Q: The target is a fimbrial protein from Gammaproteobacteria, with this sequence: SLTSPVGFSIRLTECSTAVSDQVKVAFYGVTDGKDPQVFKAGEGVNAASGIGLALFNELGQIIEPNTHSGFLSRLHEGDNTLRFHARYRATSREVTGGNANAFTWFALTYQ

The starting minibinder is: LLIILENENFIGNSSVEIELSDADFEVAVKILERRAREMSKYGDIKASFEVTEDSATLTLERGGKVHRITATRKR

Modelled complex:
Amino acid sequence: SLTSPVGFSIRLTECSTAVSDQVKVAFYGVTDGKDPQVFKAGEGVNAASGIGLALFNELGQIIEPNTHSGFLSRLHEGDNTLRFHARYRATSREVTGGNANAFTWFALTYQ
Amino acid sequence: LLIILENENFIGNSSVEIELSDADFEVAVKILERRAREMSKYGDIKASFEVTEDSATLTLERGGKVHRITATRKR
Repeated sequence: SLTSPVGFSIRLTECSTAVSDQVKVAFYGVTDGKDPQVFKAGEGVNAASGIGLALFNELGQIIEPNTHSGFLSRLHEGDNTLRFHARYRATSREVTGGNANAFTWFALTYQ
Repeated sequence: LLIILENENFIGNSSVEIELSDADFEVAVKILERRAREMSKYGDIKASFEVTEDSATLTLERGGKVHRITATRKR
């Protein structure tokens, strides 16, 4: 379903809480032209239109693309798993079909 | 739906895991393979791509740190 969330996780290995016990994750990428809270969905000549991809943290809060205000997570010694989910959102009254691929990259800031 | 996530600064080992429907998985295989080729163009990054019936993994290594993106087929 286009509205069903898709979960994903980022696993951080070999963390040391003596060095840092919190991490912030920021997500970057090209955003939708009408809604800066979502990533552009669709690539190339057959791209879908009127739809974008929203990212959410484990608390269900939307993660704004291209900002440093990401959610802080506490770390345990060793391996840590940060959980997120993604959802398509309509950004226009008219939605057209096509590929809906969306791209992002993340940056970590240890606090 | 495909989210290609990479660790921009390689300050630690990290991996991303995502479960995808059959249709999305087939798209992910193509996209991850393409990303491996794109990232291989950088001289300081070793990129590889491995695929099985149920999983596709992009591995990026730079300066001794490894970042992996694994898509798995959801049953």

A: Every structure and binding outcome discussed here is a computed prediction, not a measurement.

Q: Does swapping the binder's Leu1 to Glu, Ile3 to Trp and Asn13 to Asp make it stickier to the target?

A: No, it is predicted to be less sticky. Originally, Leu1 rests against target Val6, Leu53 and Tyr88, Ile3 meets target Phe8, Leu53 and Thr104, and Asn13 pairs backbones with target Thr13. The variant cannot be placed reliably. Charge or bulk may suit that greasy patch poorly, but no single swap can be blamed.

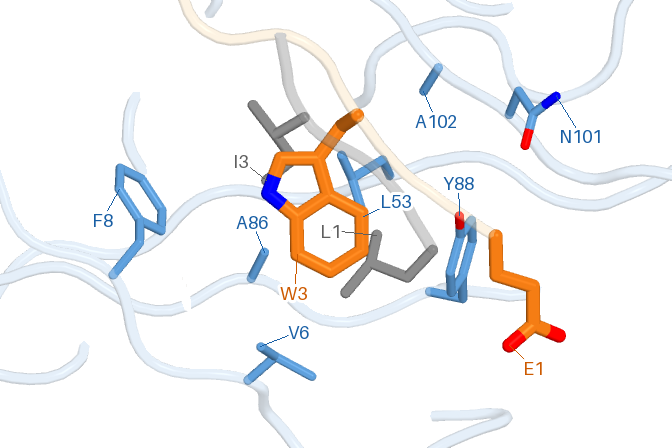
Binder Ile3 to Trp and Leu1 to Glu, old side chains gray and new ones orange, with target residues including Val6, Phe8, Leu53 and Tyr88 in blue. Only one of the repeated predictions is pictured each time, with dashes for its possible hydrogen bonds; the text follows the consensus of the predictions, so the two can differ.

Q: Would Leu2 to Asn hurt how the binder sticks?

A: Yes, it's predicted to hurt. This first-strand position keeps its backbone hydrogen bond to target Ala102, and Asn adds a hydrogen bond to target Asn101. However, binder Ile3 loses target Phe8, and that hydrophobic contact may be worth more than the polar gain.

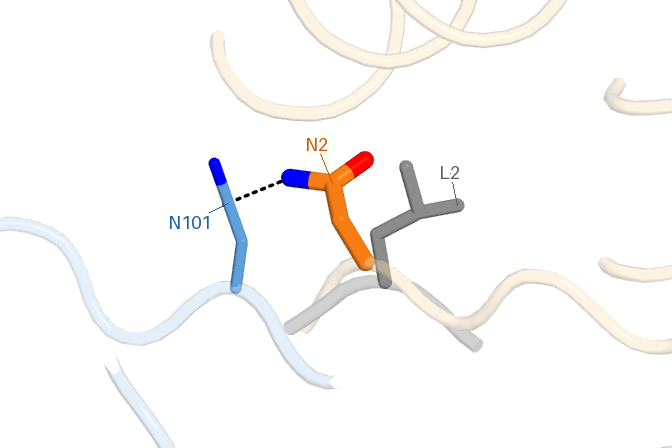
Binder Leu2 to Asn, beside target Asn101.

Q: Do Leu1 to Ser, Leu5 to Asn and Ile11 to Met give the target a stronger partner than the starting design?

A: No, a far weaker one is predicted, with no dependable bound structure. Before the swaps, Leu5 lies among target Phe8, Phe27, Thr104 and Phe106, and Ile11 touches target Leu108 and Tyr110. Making Leu1 and Leu5 small and polar plausibly removes hydrophobic anchors, though this step doesn't separate the effects.

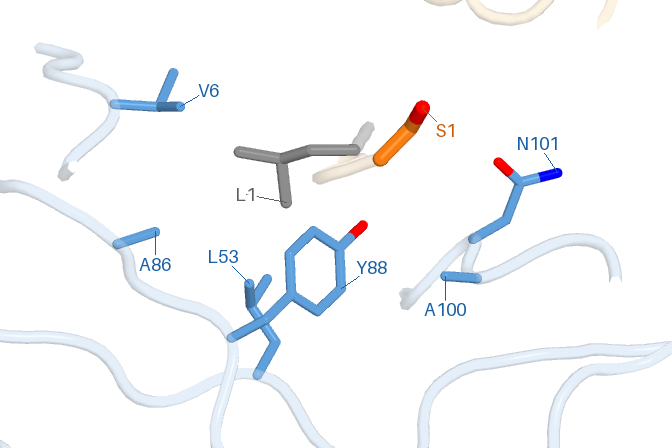
Binder Leu1 to Ser, with target Val6, Leu53 and Tyr88.

Q: Does Leu1 to Tyr alone make the binder stickier?

A: No, less sticky, by prediction. Tyr forms a backbone hydrogen bond with target Ala102 but gives up leucine's contacts with target Val6, Leu53 and Tyr88. Binder Ile3 and Ile18 also lose target Phe8, and binder Glu17 unpairs from target Ser9. The ring may fit poorly where leucine sits.

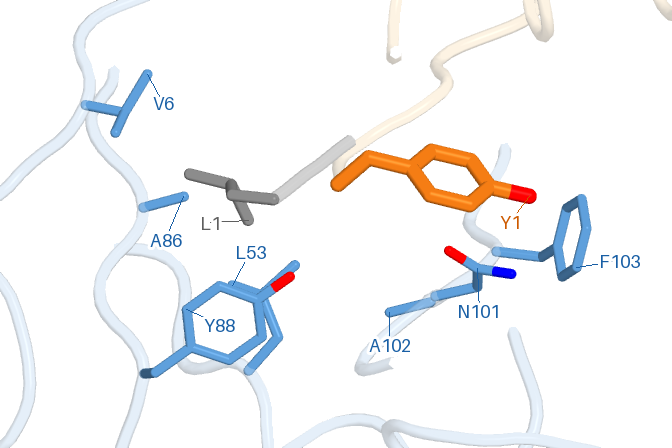
Binder Leu1 to Tyr, with target Val6, Leu53, Tyr88 and Ala102.

Q: Would Leu5 to Lys hurt binding?

A: Yes, it's expected to hurt. No trustworthy complex emerges, so lysine's contacts are unknown. Leucine faces target Phe8, Phe27 and Phe106 from the binder's first strand, and burying a charge among those rings would probably be costly.

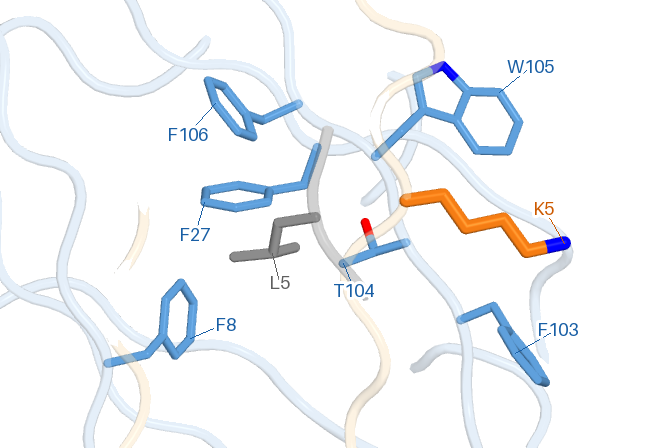
Binder Leu5 to Lys, with target Phe8, Phe27 and Phe106.

Q: Can you tell me whether Val27 to Glu gives the target a stronger partner?

A: Yes, a stronger one is predicted, and it becomes the current lead. On the binder's helix, Val only grazes target Asn101, whereas the longer, polar Glu hydrogen-bonds to it, apparently tolerating the like charge of target Glu43 nearby. The binder's tip also rearranges: Leu1 trades its hydrophobic contacts for backbone pairing with target Ala102, while Leu2 settles against target Phe8 and Leu53. Either change could contribute.

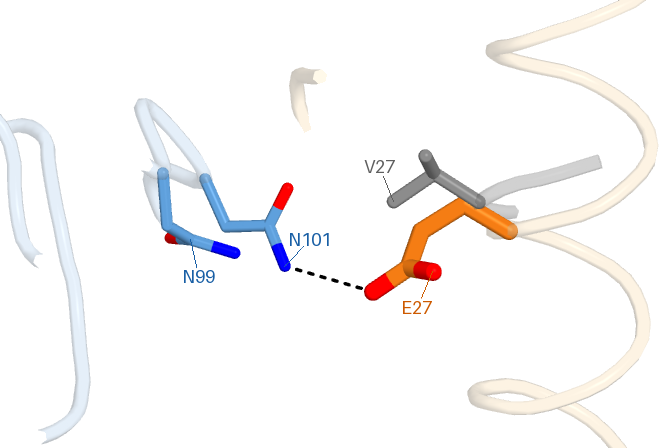
Binder Val27 to Glu, with target Asn99 and Asn101.

Q: With Glu27 in place, does Leu1 to Tyr make the binder stickier?

A: No, it is modelled as far less sticky. Leu1's backbone hydrogen bonds to target Tyr88 and Ala102 give way to a contact with target Val6. Binder Leu5 also loses target Trp105 and its pairing with target Phe106, which binder Glu6 takes over. Tyrosine seems to disturb how the whole strand sits.

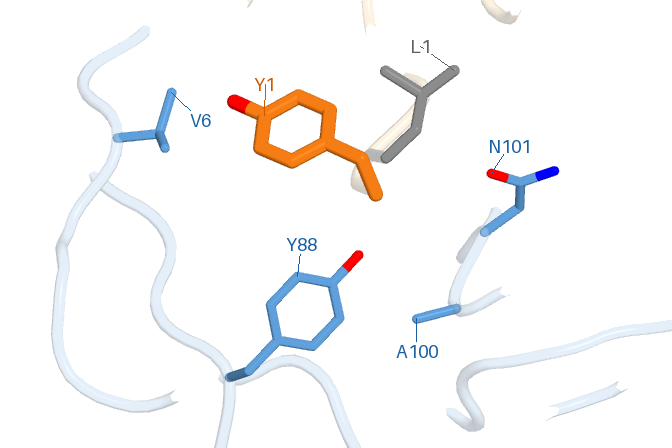
Binder Leu1 to Tyr, with target Val6, Tyr88, Ala100 and Asn101.

Q: Would Ser15 to Glu, Glu17 to Tyr and Glu33 to Arg hurt how it sticks?

A: No, they're predicted to help, actually, and all three carry forward. In the binder's second strand, positions 15 and 17 keep their backbone pairing with target Arg11 and Ser9, respectively. Tyr17 now also lies against that arginine, whose charge Glu15 may complement. Helix position 33 makes no lasting target contact either way. The credit belongs to the group.

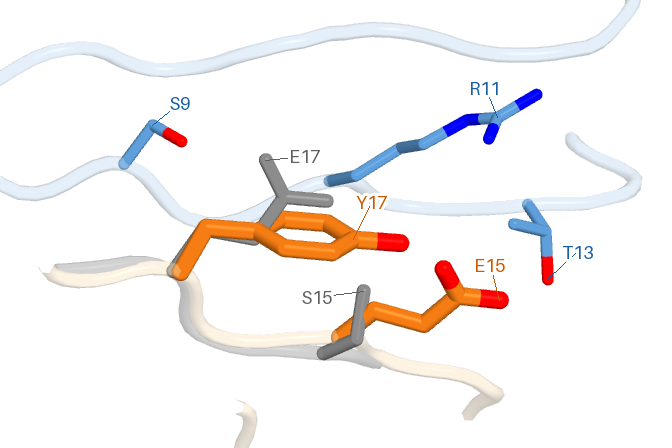
Binder Glu17 to Tyr and Ser15 to Glu, with target Ser9, Arg11 and Thr13.

Q: Do Ile11 to Val and Glu15 to Asn give the target a stronger partner than the current lead?

A: No, an equivalent one is predicted, so the lead stays. In the binder's loop, Val11 keeps target Tyr110 and adds target Leu108, while Asn15 retains the backbone bond to target Arg11. This suggests that a negative charge at 15 isn't essential, although the swaps could offset each other.

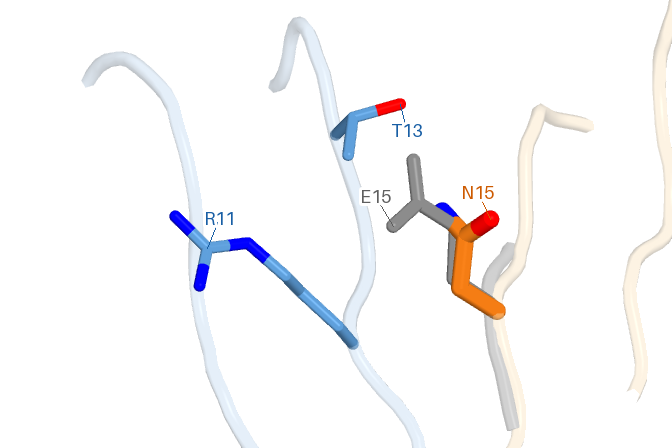
Binder Glu15 to Asn, with target Arg11 and Thr13.

Q: Does Glu8 to Arg make the binder stickier?

A: No, about equally sticky in the prediction, and it isn't kept. In the current lead, this loop Glu has no stable contact. Arg reaches target Trp105 and Ala107 and pairs backbones with target Phe106. Meanwhile, binder Ile3 loses target Asn101 and binder Leu5 loses target Trp105, so gains and losses may cancel.

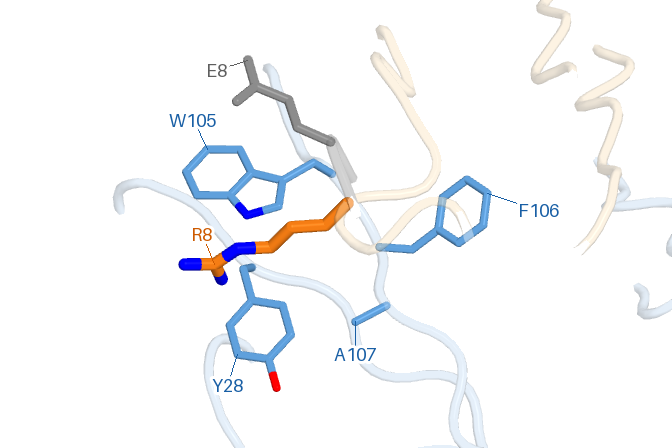
Binder Glu8 to Arg, with target Tyr28, Trp105, Phe106 and Ala107.

Q: Would Glu15 to Phe, Val16 to Phe and Tyr17 to Leu hurt binding?

A: Yes, they're predicted to hurt badly. The second strand's backbone bonds survive, and Phe15 adds contacts with target Arg11 and Thr13, but Leu17 lacks tyrosine's contact with that arginine. Position 16 switches from target Phe106 to Phe8, and binder Ser14 loses target Phe106 too. Extra bulk may unsettle the strand, though no swap is isolated.

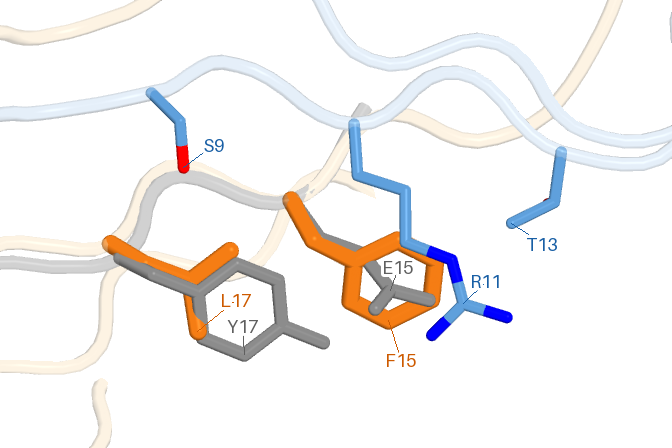
Binder Glu15 to Phe and Tyr17 to Leu, with target Ser9, Arg11 and Thr13.

Q: Can you tell me whether Ser14 to Thr makes a stronger partner than the current lead?

A: No, the computed result is an equivalent one, and Ser stays. Both small side chains touch target Phe106 from the second strand. Binder Asn13 gains backbone pairing with target Thr13, without evident benefit.

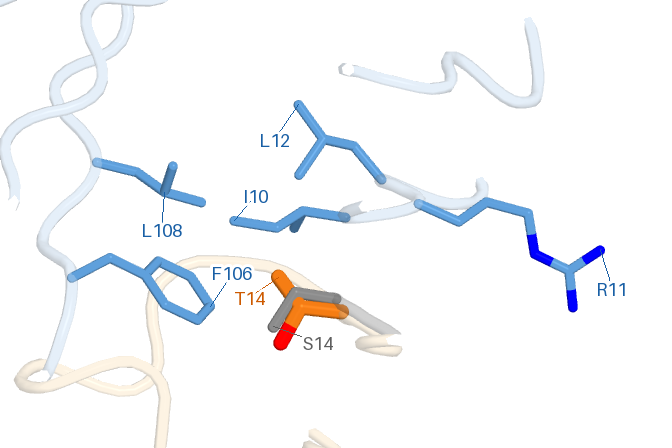
Binder Ser14 to Thr, with target Ile10, Leu12, Phe106 and Leu108.

Q: Do Leu2 to Gln, Val16 to Met and Ser21 to Asn make it stickier?

A: No, far less sticky, as modelled. Leu2 sits against target Phe8, Leu53 and Leu55, whereas Gln meets target Asn101 and Ala102, and its binder neighbours rearrange. Met16 leaves target Phe106 for Phe8 and Ile10, and loop position 21 remains without steady contact. Losing leucine's hydrophobic fit or enlarging position 16 could each be responsible.

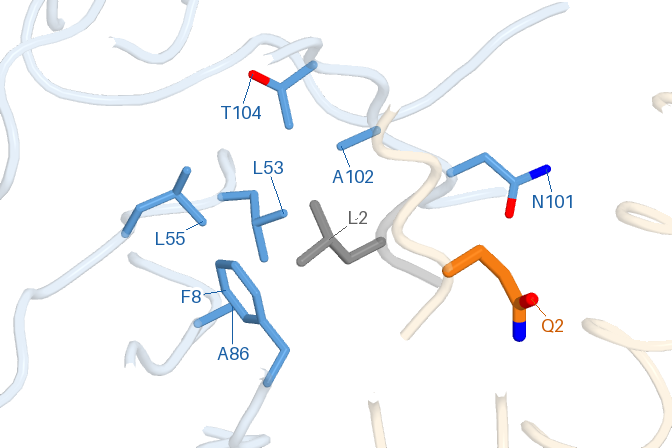
Binder Leu2 to Gln, with target Phe8, Leu53, Leu55 and Asn101.

Q: Would Glu6 to Phe and Gly12 to Met hurt how it sticks?

A: No, they're expected to help, and both join the current lead. Glu6 only brushes target Trp105 and Phe106, while Phe6 rests against that tryptophan and pairs backbones with target Thr104 and Phe106. In the loop, Gly12 hardly reaches target Tyr110, while Met12 nestles among target Leu12, Leu108 and Tyr110. Binder Leu1 also returns to target Val6 and Leu53, as binder Leu2 leaves target Phe8. Both swaps plausibly bury more hydrophobic surface, but their shares are unknown.

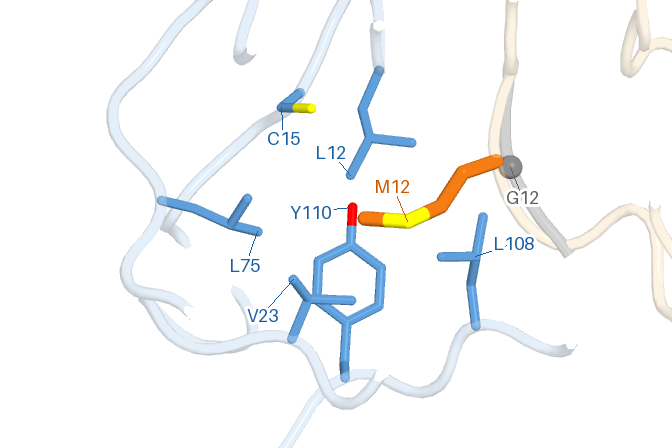
Binder Gly12 to Met, with target Leu12, Leu108 and Tyr110.

Q: Do Asn9 to His and Asn13 to Gln give the target a stronger partner than the current lead?

A: No, a weaker one is predicted. Asn9 touches target Ala107 and hydrogen-bonds to the backbone of target Leu108, and His holds neither. Gln13 keeps backbone pairing with target Thr13 but loses the close fit against it and the hydrogen bond to target Glu14. Asparagine's shorter reach may suit these loop positions.

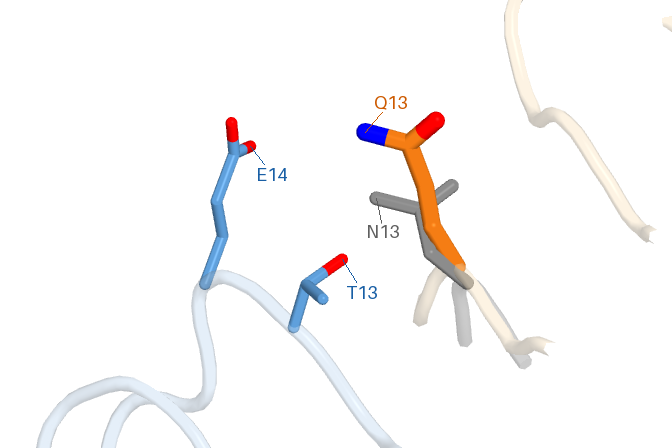
Binder Asn13 to Gln, with target Thr13 and Glu14.

Q: Do Leu1 to Met and Ile4 to Val make the binder stickier?

A: No, it is predicted to be less sticky, so neither is kept. Like leucine, Met1 touches target Val6, Leu53, Ala86, Arg87 and Tyr88. Like isoleucine, Val4 lies against target Phe103 and pairs with target Ala102 and Thr104. The contacts don't explain this step's result.

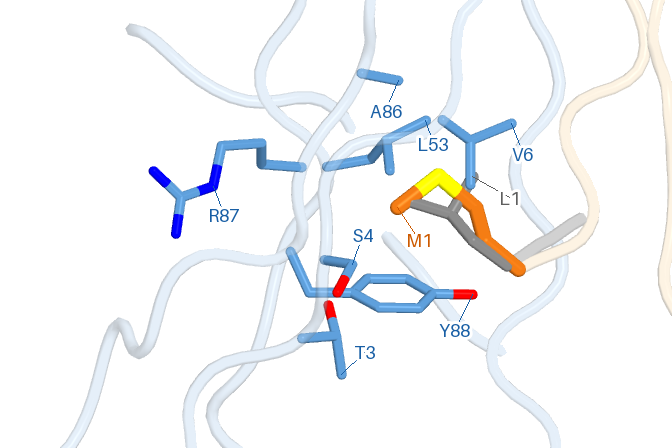
Binder Leu1 to Met, with target Val6, Leu53, Ala86, Arg87 and Tyr88.

Q: Which design is best overall?

A: The one carrying Glu6 to Phe, Gly12 to Met, Ser15 to Glu, Glu17 to Tyr, Val27 to Glu and Glu33 to Arg. It is predicted to bind far better than the start, with a confidently modelled interface.

Its sequence is: LLIILFNENFIMNSEVYIELSDADFEEAVKILRRRAREMSKYGDIKASFEVTEDSATLTLERGGKVHRITATRKR

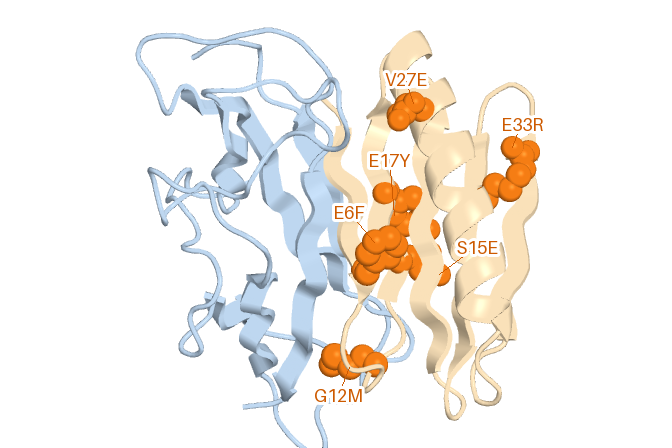
The whole final complex, target pale blue and binder pale orange, with side chains that differ from the start as orange spheres.

Q: What does this target want from a binder?

A: The predictions favor binder strands that pair backbones with target Ala102 to Phe106 on one side and target Ser9 to Thr13 on the other, with hydrophobic side chains between them. Binder Leu1 and Ile3 cover the patch around target Leu53, and binder Leu5 sits among target Phe8, Phe27 and Phe106. Binder Ile4 and Phe6 meet the rings of target Phe103 and Trp105, while binder Met12 reaches target Leu12, Leu108 and Tyr110.

Around that core, they favor hydrogen-bonding side chains at binder Asn9, Asn13 and Glu27, and binder Tyr17 against target Arg11, though several of these preferences rest on grouped swaps. Conservative changes at binder positions 11 and 14 look tolerated. The predictions argue against tyrosine at binder position 1, polar or charged replacements for Leu2 and Leu5, and, less certainly, anything bulkier than valine at 16.